# A minibinder against a Solirubrobacterales thermonuclease family protein

An arginine on a target loop, touched by both the first and third helices of the starting binder, was the landmark of this site. The target was a thermonuclease family protein from a Solirubrobacterales bacterium, and the binder was a helical miniprotein of 64 residues.

Target sequence: MLRLAGAILASVVAAAPGCSTPERESGGARERAARVARVADGDTVVVSVGGSQRTVRLIGVDSPESVRPGTPVECGAPRASESLEGLLREGTRLRLVADPSQDRLDRYGRLLRYVELERSGTDVGAVQVRRGWADVYVYGPSGAARRTDAYERARERAEARGAGVFGACDGDFHSAR

Starting binder: DERAEIERDFRFFAELNDIDADSPRGKRLYRRLLDLLKAQGKDAPANDRIVAAAFASLSELINQ

Predicted starting complex, target first:
């Protein structure tokens, strides 16, 4: 995105060999402030960031599906969505945290981020796993995310308590029953 | 109301840390959070950075 031809005079960095990368989005974890616009489902939220709306897919978790045309609503999906809505009311201030071990965007153009409540630092994906409304998910090509081990521990506790999908859906996060 | 929002955030924070916010321990932790904010001045609850620092201190305490 950052190639500036022309109109602006003194700021043309494209001419300097040995310039650092113009935008170091690849350079590491970047935190961005955002606000909740709406929850799309139990692992997906639309946010307002930098004056634009973007869809965020939570890294490392996977909730039952509810909005996919042509497929049945999966067991627990409405409750998984309601759980995330309770955490992420419209206008709630967020921190979006990238994971350098994962892509910045998925193939649909959604932001791949951890989502934290701005003030408490609470990782909402971790809460979804702890409540049993999301499973731990590892995207094969990228491998385990930096927070995957913590999510696995939360999953173990959720399973032991029969929380969410473990109690209501026999532990099957993708059951159409 | 900033105070109500902080309490709401505290309840989610406590939940993630396996703490019942309405238990004696949860109430002591919430009191500690409020004391950390009070030490930073009367406008501290409206300052997200100060509030975040107070929660970070609480997190460190829980993890000892």
């Amino acid at each position: 995105m950052l190639r500036l031809a022309g109109a602006i005079l003194a700021s043309v960095v494209a001419a300097a060999p040995g310039c650092s990368t113009p935008e170091r989005e690849s350079g590491g974890a970047r935190e961005r402030a955002a606000r909740v616009a709406r929850v799309a489902d139990g692992d997906t939220v639309v946010v307002s960031v930098g004056g634009s709306q973007r869809t965020v897919r939570l890294i490392g978790v996977d909730s039952p599906e509810s909005v996919r045309p042509g497929t049945p609503v999966e067991c627990g999906a409405p409750r998984a969505s309601e759980s995330l809505e309770g955490l992420l009311r419209e206008g709630t201030r967020l921190r979006l945290v990238a994971d350098p071990s994962q892509d910045r965007l998925d193939r649909y153009g959604r932001l791949l981020r951890y989502v934290e409540l701005e003030r408490s630092g609470t990782d909402v994906g971790a809460v979804q796993v702890r409540r049993g409304w999301a499973d731990v998910y590892v995207y094969g090509p990228s491998g385990a995310a930096r927070r995957t081990d913590a999510y696995e521990r939360a999953r173990e506790r959720a399973e032991a308590r029969g929380a969410g999908v473990f109690g209501a859906c026999d532990g099957d996060f993708h059951s159409a029953r | 109301d900033e105070r109500a929002e902080i309490e709401r955030d505290f309840r989610f924070f406590a939940e993630l840390n396996d703490i019942d916010a309405d238990s004696p321990r949860g109430k002591r932790l919430y009191r500690r959070l409020l004391d950390l904010l009070k030490a930073q001045g009367k406008d501290a609850p409206a300052n997200d950075r100060i509030v975040a620092a107070a929660f970070a201190s609480l997190s460190e305490l829980i993890n000892q």

All structures and binding effects here were computed, and none was measured. Each step edited the best design so far, called the reference, and was judged against it. Residues numbered above 64 belong to the target, and the rest to the binder.

The landmark was the target's Arg119, contacted by binder Glu5, Asp9, Asp48, Val51 and Ala52. Farther along the first helix, Phe12 and Leu16 met nonpolar target side chains, while Glu15 and the loop residue Asp18 faced more arginines.

## 1. Arg8, Asp48 and Phe55

With leucine in place of each of Arg8, Asp48 and Phe55, the predicted effect on affinity was severely detrimental. No reliable complex emerged. Arg8 had hydrogen-bonded to the target's Gly86 backbone, Asp48 had formed a salt bridge with Arg93, and Phe55 had rested on Ser120. Leucine's side chain can supply neither polar interaction, but the blame could not be divided among the edits.

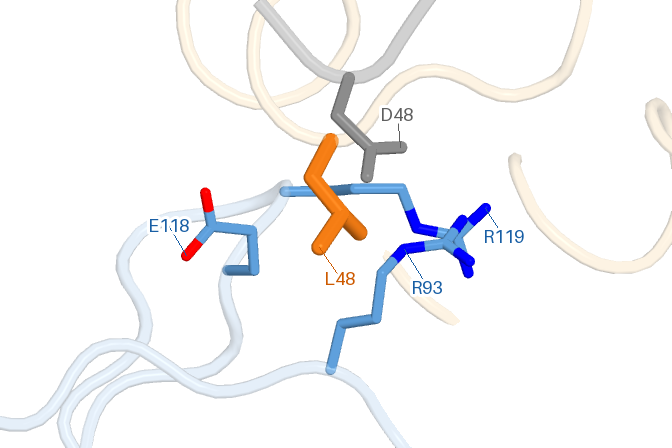
Leucine in place of Asp48, overlaid on the reference pose near Arg93, Glu118 and Arg119, with the old side chain gray, the new one orange and target residues blue. Throughout, dashed lines are the polar contacts of just the one model drawn; the text follows the consensus of the predictions, so the two can differ.

## 2. Leu16

Once tyrosine stood in place of Leu16, predicted affinity was higher. Leucine had touched the target's Ala126 and Val127. Tyrosine kept both, extended to Thr122 and Asp123, and made a backbone hydrogen bond with Arg130. Binder Phe13 also settled against Ser120, and Glu15 against Val127. The larger ring probably covered this partly polar patch more fully. This variant became the reference.

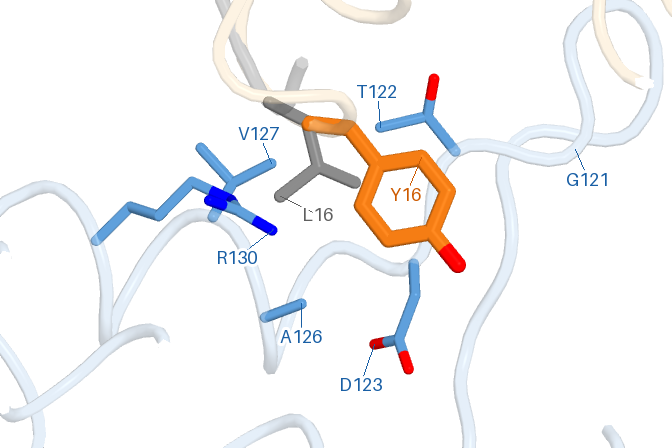
Tyrosine in place of Leu16, with target Thr122, Asp123, Ala126, Val127 and Arg130.

## 3. Glu5

Calculations indicated that serine in place of Glu5 was roughly neutral toward complex formation. The salt bridge to the target's Arg89 gave way to hydrogen bonds with Arg119, and binder Arg8 lost its bond to Gly86. The new polar contacts may have offset the old. The edit was not kept.

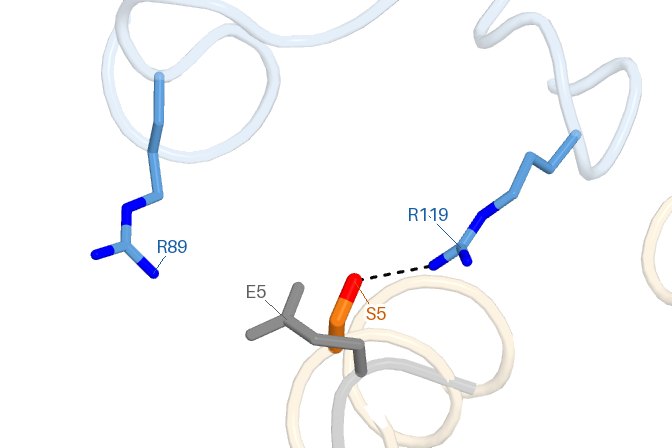
Serine in place of Glu5, with target Arg89 and Arg119.

## 4. Glu5, Phe12 and Glu15

With glutamine in place of Glu5, lysine in place of Phe12 and tyrosine in place of Glu15, the variant was, by the model's reckoning, a far weaker binder than the reference. Its placement was uncertain. The glutamates had paired with the target's Arg89 and Arg131, and Phe12 had lain against Leu87 and Leu117. Removing acids and adding a base plausibly clashed with this arginine-rich surface.

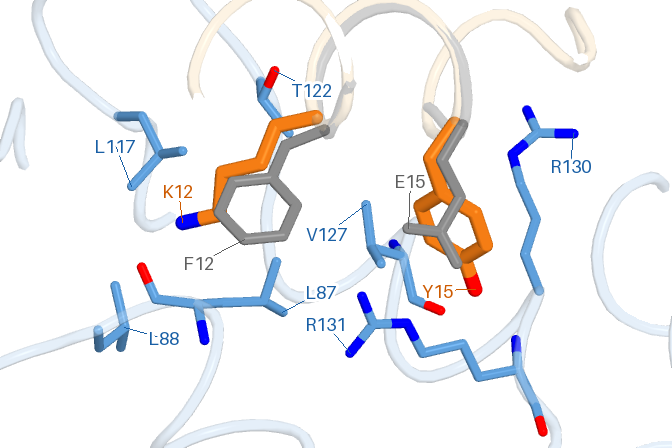
Lysine in place of Phe12 and tyrosine in place of Glu15, overlaid on the reference pose near target Leu87, Leu117, Val127 and Arg131.

## 5. Asp18

The binder was changed by putting tyrosine in place of Asp18, and a large predicted impairment followed. The ring lay against the target's Arg130 and Arg157 but could not reproduce aspartate's salt bridge to Arg157. Binder Glu15 also lost its packing against Val127 and Arg131. Bulk seemed a poor substitute for negative charge here.

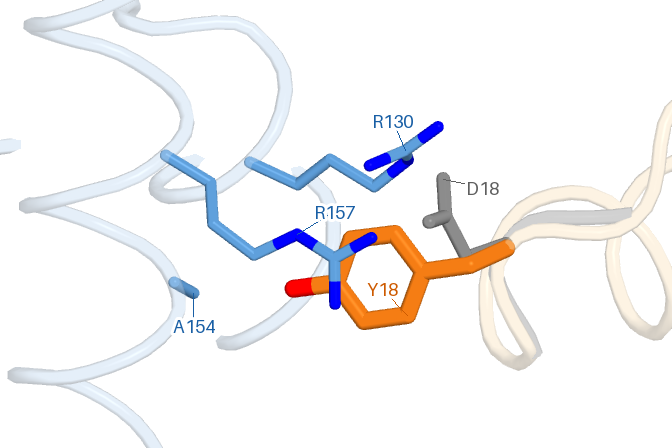
Tyrosine in place of Asp18, with the old binder overlaid on the new pose beside target Arg130 and Arg157.

## 6. Glu2, Ile6 and Asp18

In the variant with proline in place of Glu2, valine in place of Ile6 and glutamate in place of Asp18, the modelled hold on the target was stronger. Glu18, a methylene longer than aspartate, formed salt bridges with both Arg130 and Arg157 of the target. Pro2 gave up a salt bridge to Arg119, which Val6, like isoleucine, only grazed. Phe55 gained contact with Arg119, and Tyr16 lost its backbone bond to Arg130.

Glutamate's extra reach was the likeliest explanation, though it was not tested alone. All three edits entered the reference.

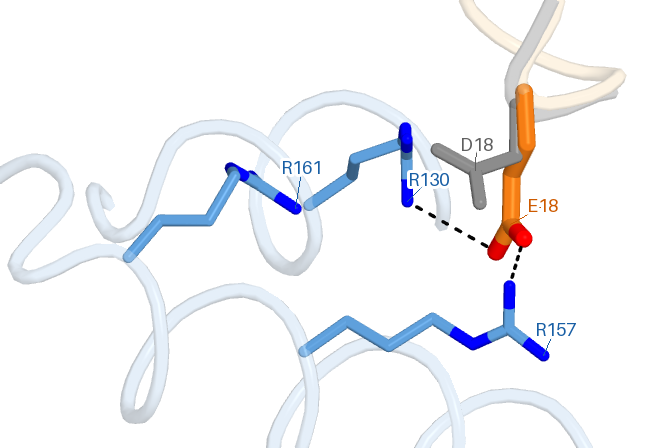
Glutamate in place of Asp18, with target Arg130, Arg157 and Arg161.

## 7. Arg8, Phe12 and Tyr16

For histidine in place of Arg8, isoleucine in place of Phe12 and aspartate in place of Tyr16, the computed effect on affinity was strongly detrimental. His8 preserved the bond to the target's Gly86, and Ile12 still met Leu87 and Leu117. Asp16 gained a salt bridge to Arg130 but no longer covered Asp123 or Ala126, while Glu15 lost contacts with Val127 and Arg130. The new charge pair apparently could not make up for the combined losses.

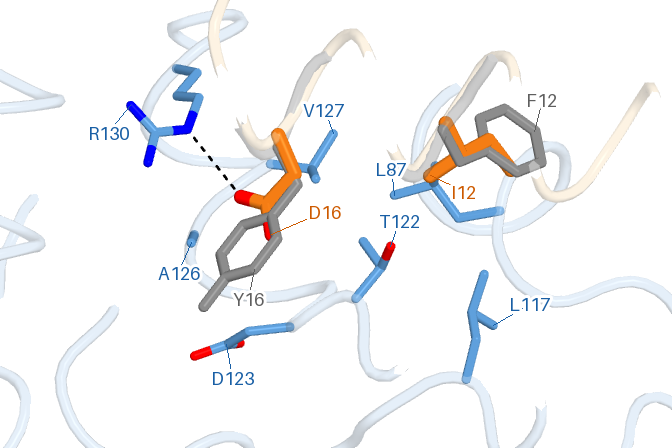
Aspartate in place of Tyr16 and isoleucine in place of Phe12, with target Leu87, Leu117, Thr122, Val127 and Arg130.

## 8. Glu15

Once tyrosine alone was in place of Glu15, expected affinity was much lower. The model could not settle on a bound arrangement. Glu15 had packed against the target's Val127 and Arg131, formed a salt bridge with Arg131 and made a backbone hydrogen bond with Arg130. Lost charge or added bulk could have been responsible, and this edit alone might have accounted for step 4.

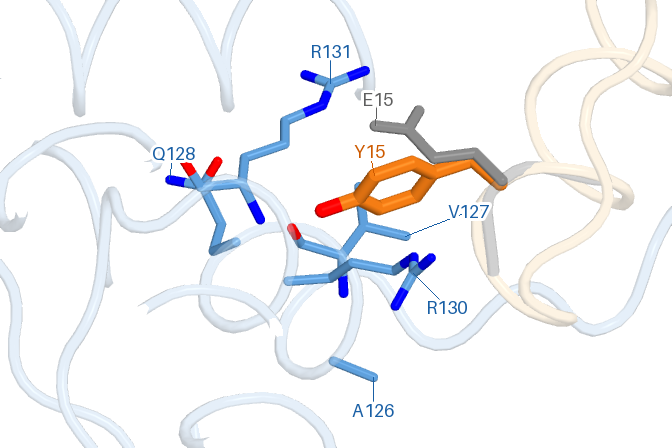
Tyrosine in place of Glu15, overlaid on the reference pose near target Val127, Arg130 and Arg131.

## 9. Val6, Asp48 and Ala52

Calculations indicated that alanine in place of Val6, asparagine in place of Asp48 and isoleucine in place of Ala52 together left complex formation about equally favorable. Asn48 traded salt bridges with the target's Arg93 and Arg119 for a hydrogen bond to Arg119. Ile52 added packing against Glu118, which may have compensated, and position 6 stayed peripheral. The reference was retained.

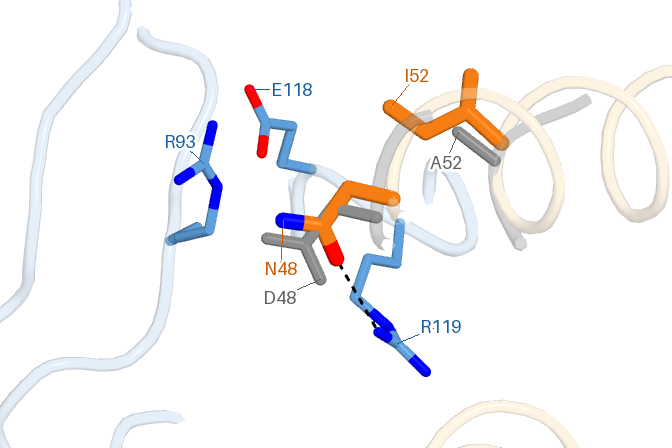
Asparagine in place of Asp48 and isoleucine in place of Ala52, with target Arg93, Glu118 and Arg119.

## 10. Phe12, Asp48 and Phe55

Methionine in place of Phe12, glycine in place of Asp48 and leucine in place of Phe55 gave what the model reckoned a much weaker binder. No dependable pose was found. The edits removed the rings that had met the target's Leu87, Leu117, Arg119 and Ser120, along with Asp48's salt bridges. Glycine may also have loosened the third helix.

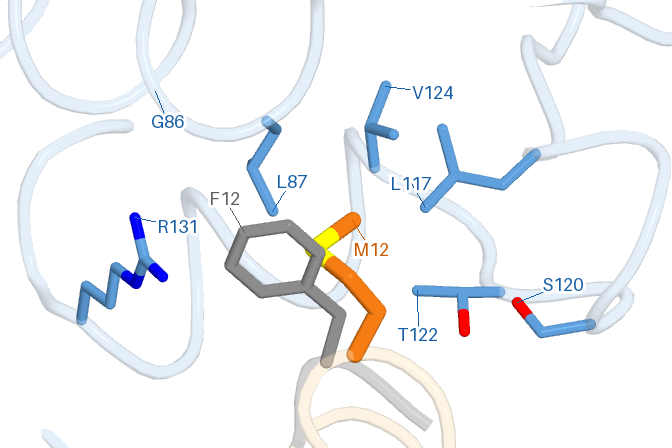
Methionine in place of Phe12, overlaid on the reference pose near target Gly86, Leu87 and Leu117.

## 11. Asp9

The binder received asparagine in place of Asp9, and predicted binding was impaired. Asparagine still touched the target's Arg119, but the salt bridge was gone, as was Asp48's packing against that arginine. Since the two side chains are nearly the same size, charge was probably what mattered.

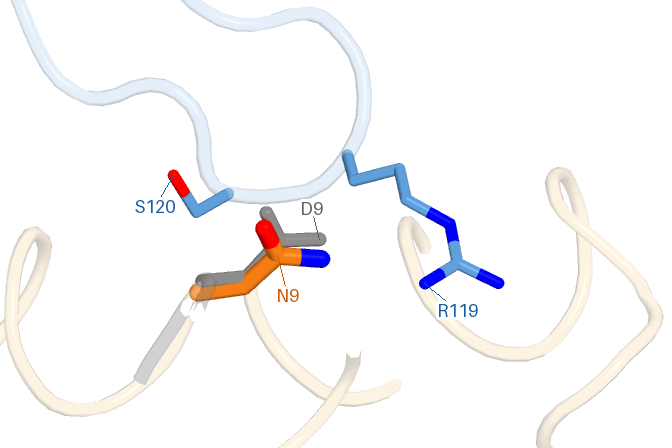
Asparagine in place of Asp9, with target Arg119 and Ser120.

## 12. Phe12, Glu18 and Asp48

With glutamate in place of Phe12, glycine in place of Glu18 and glutamate in place of Asp48, the computed hold on the target was far weaker. Glu12 touched the target's Leu87 but not Leu117, Gly18 lost both salt bridges, and Glu48 paired with Arg119 but not Arg93. Binder Glu5 and Arg8 also lost polar contacts. An acid probably suited the leucine patch poorly, though the damage was too widespread to assign to one edit.

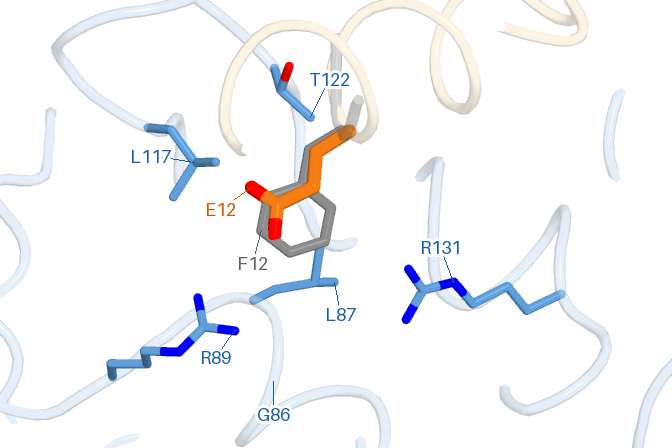
Glutamate in place of Phe12, with target Leu87, Arg89 and Leu117.

## 13. Phe55

The predicted effect on affinity of tyrosine in place of Phe55 was detrimental. The ring stayed on the target's Ser120 but left Arg119, which also lost its salt bridge with Asp9 and its packing with Ala52. The added hydroxyl seemed to unsettle the group of binder residues around that arginine.

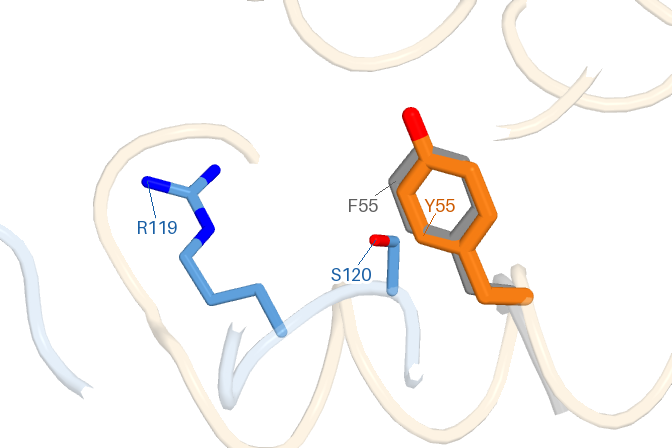
Tyrosine in place of Phe55, with target Arg119 and Ser120.

## 14. Glu15

Once lysine was in place of Glu15, modelled affinity fell sharply. The binder had no well-defined position on the target. A positive side chain had replaced the partner of the target's Arg131, probably turning attraction into repulsion.

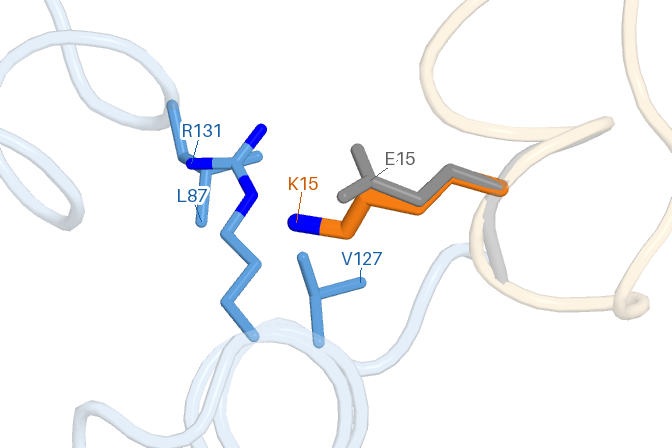
Lysine in place of Glu15, overlaid on the reference pose near target Leu87, Val127 and Arg131.

## 15. Glu15

Calculations indicated that serine in place of Glu15 strongly disfavored complex formation. Again the pose was unreliable. Serine added neither bulk nor positive charge, which suggested that losing glutamate's contacts with the target's Arg131 and Val127 was damaging in itself.

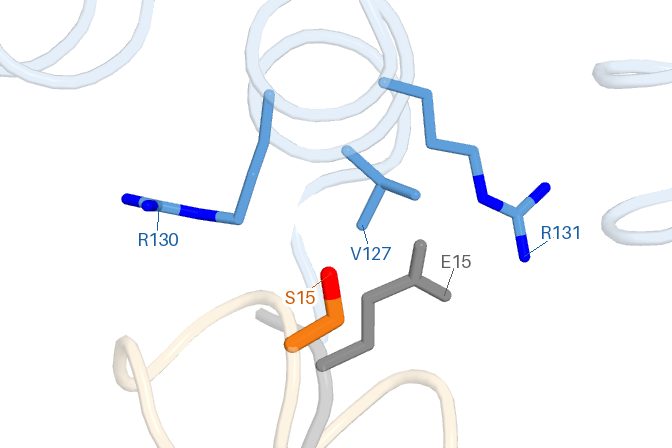
Serine in place of Glu15, with target Val127, Arg130 and Arg131.

## 16. Glu5, Phe13 and Asp48

The variant with aspartate in place of Glu5, leucine in place of Phe13 and asparagine in place of Asp48 was reckoned by the model a far weaker binder. It yielded no trustworthy complex. Phe13 had packed against the target's Ser120 and made a backbone hydrogen bond with Thr122. Other designs had tolerated serine at position 5 and Asn48, so suspicion fell on the lost ring, without a test to isolate it.

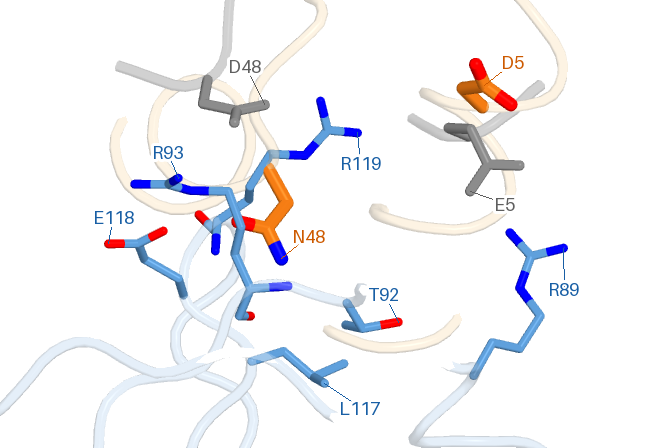
Asparagine in place of Asp48 and aspartate in place of Glu5, overlaid on the reference pose near target Arg89, Arg93 and Arg119.

## 17. Glu15

The binder was given leucine in place of Glu15, and predicted binding was greatly impaired. Leucine packed against the target's Arg130 and Arg131, without the salt bridge, the backbone bond or the Val127 contact. Binder Phe12 lost Leu117 and touched Gly86 instead. Tyrosine, lysine, serine and leucine all lack negative charge, the simplest explanation for their shared outcome.

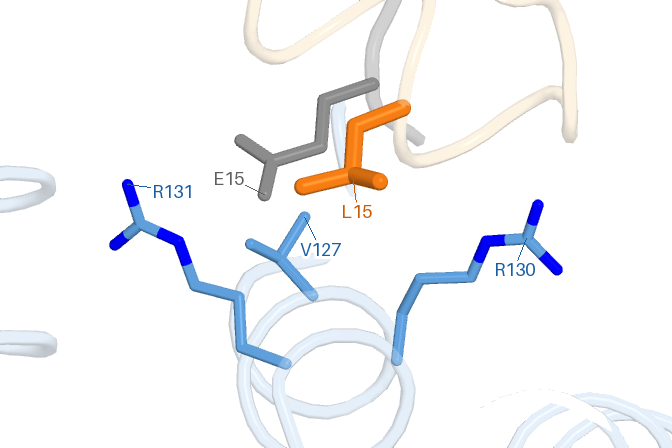
Leucine in place of Glu15, with target Val127, Arg130 and Arg131.

## 18. Phe12, Glu18 and Phe55

With isoleucine in place of Phe12, tyrosine in place of Glu18 and glutamine in place of Phe55, the expected hold on the target was much weaker. The bound geometry was left unresolved. The edits removed the acid bridging the target's Arg130 and Arg157, plus the rings at the leucine patch and Arg119. Tyr18 had already fared badly alone, but the other edits may have contributed.

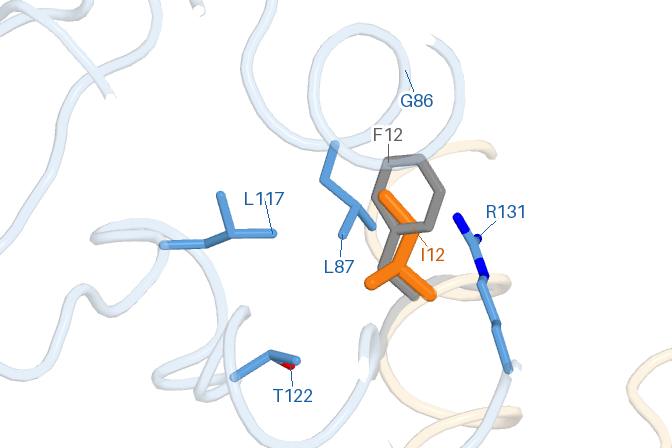
Isoleucine in place of Phe12, with target Gly86, Leu87 and Leu117.

## The final design

The best design was the one from step 6, carrying Pro2, Val6, Tyr16 and Glu18. It was predicted to bind far better than the start, with a confidently modelled interface.

Final binder: DPRAEVERDFRFFAEYNEIDADSPRGKRLYRRLLDLLKAQGKDAPANDRIVAAAFASLSELINQ

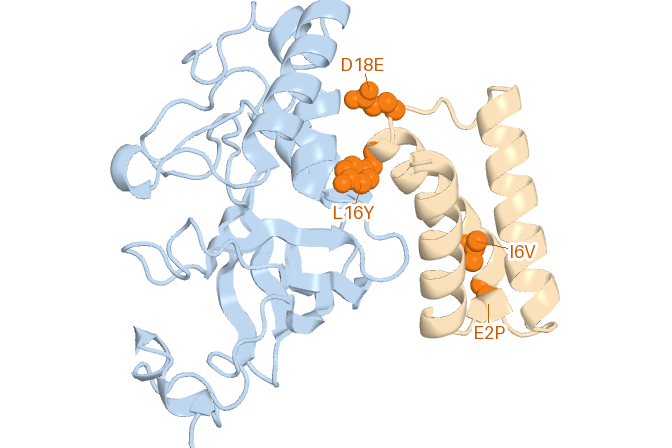
The final complex, with the target pale blue, the binder pale orange and side chains that differ from the start as orange spheres.

## What this target wants from a binder

The predictions favored acids facing the target's arginines. Binder Glu15, paired with Arg131, tolerated none of the replacements tried. Asp9 did better than its neutral counterpart against Arg119, and Glu18 spanned Arg130 and Arg157, although its advantage over aspartate was not isolated. Glu5 and Asp48 seemed more negotiable where another polar contact remained.

Between the charges, the predictions favored aromatic packing: Tyr16 over the target's Thr122, Asp123, Ala126 and Val127, and Phe55 against Arg119 and Ser120. Phe12 on Leu87 and Leu117, and Phe13 on Ser120, also looked worth keeping, though they were only ever changed alongside other residues.

The predictions argued against neutralizing position 9, 15 or 18, placing a positive charge at 15, or adding a hydroxyl to the ring at 55. Acids at 12 and 16 appeared only in designs that fared badly, suggesting that negative charge belonged opposite the arginines and away from the nonpolar patches.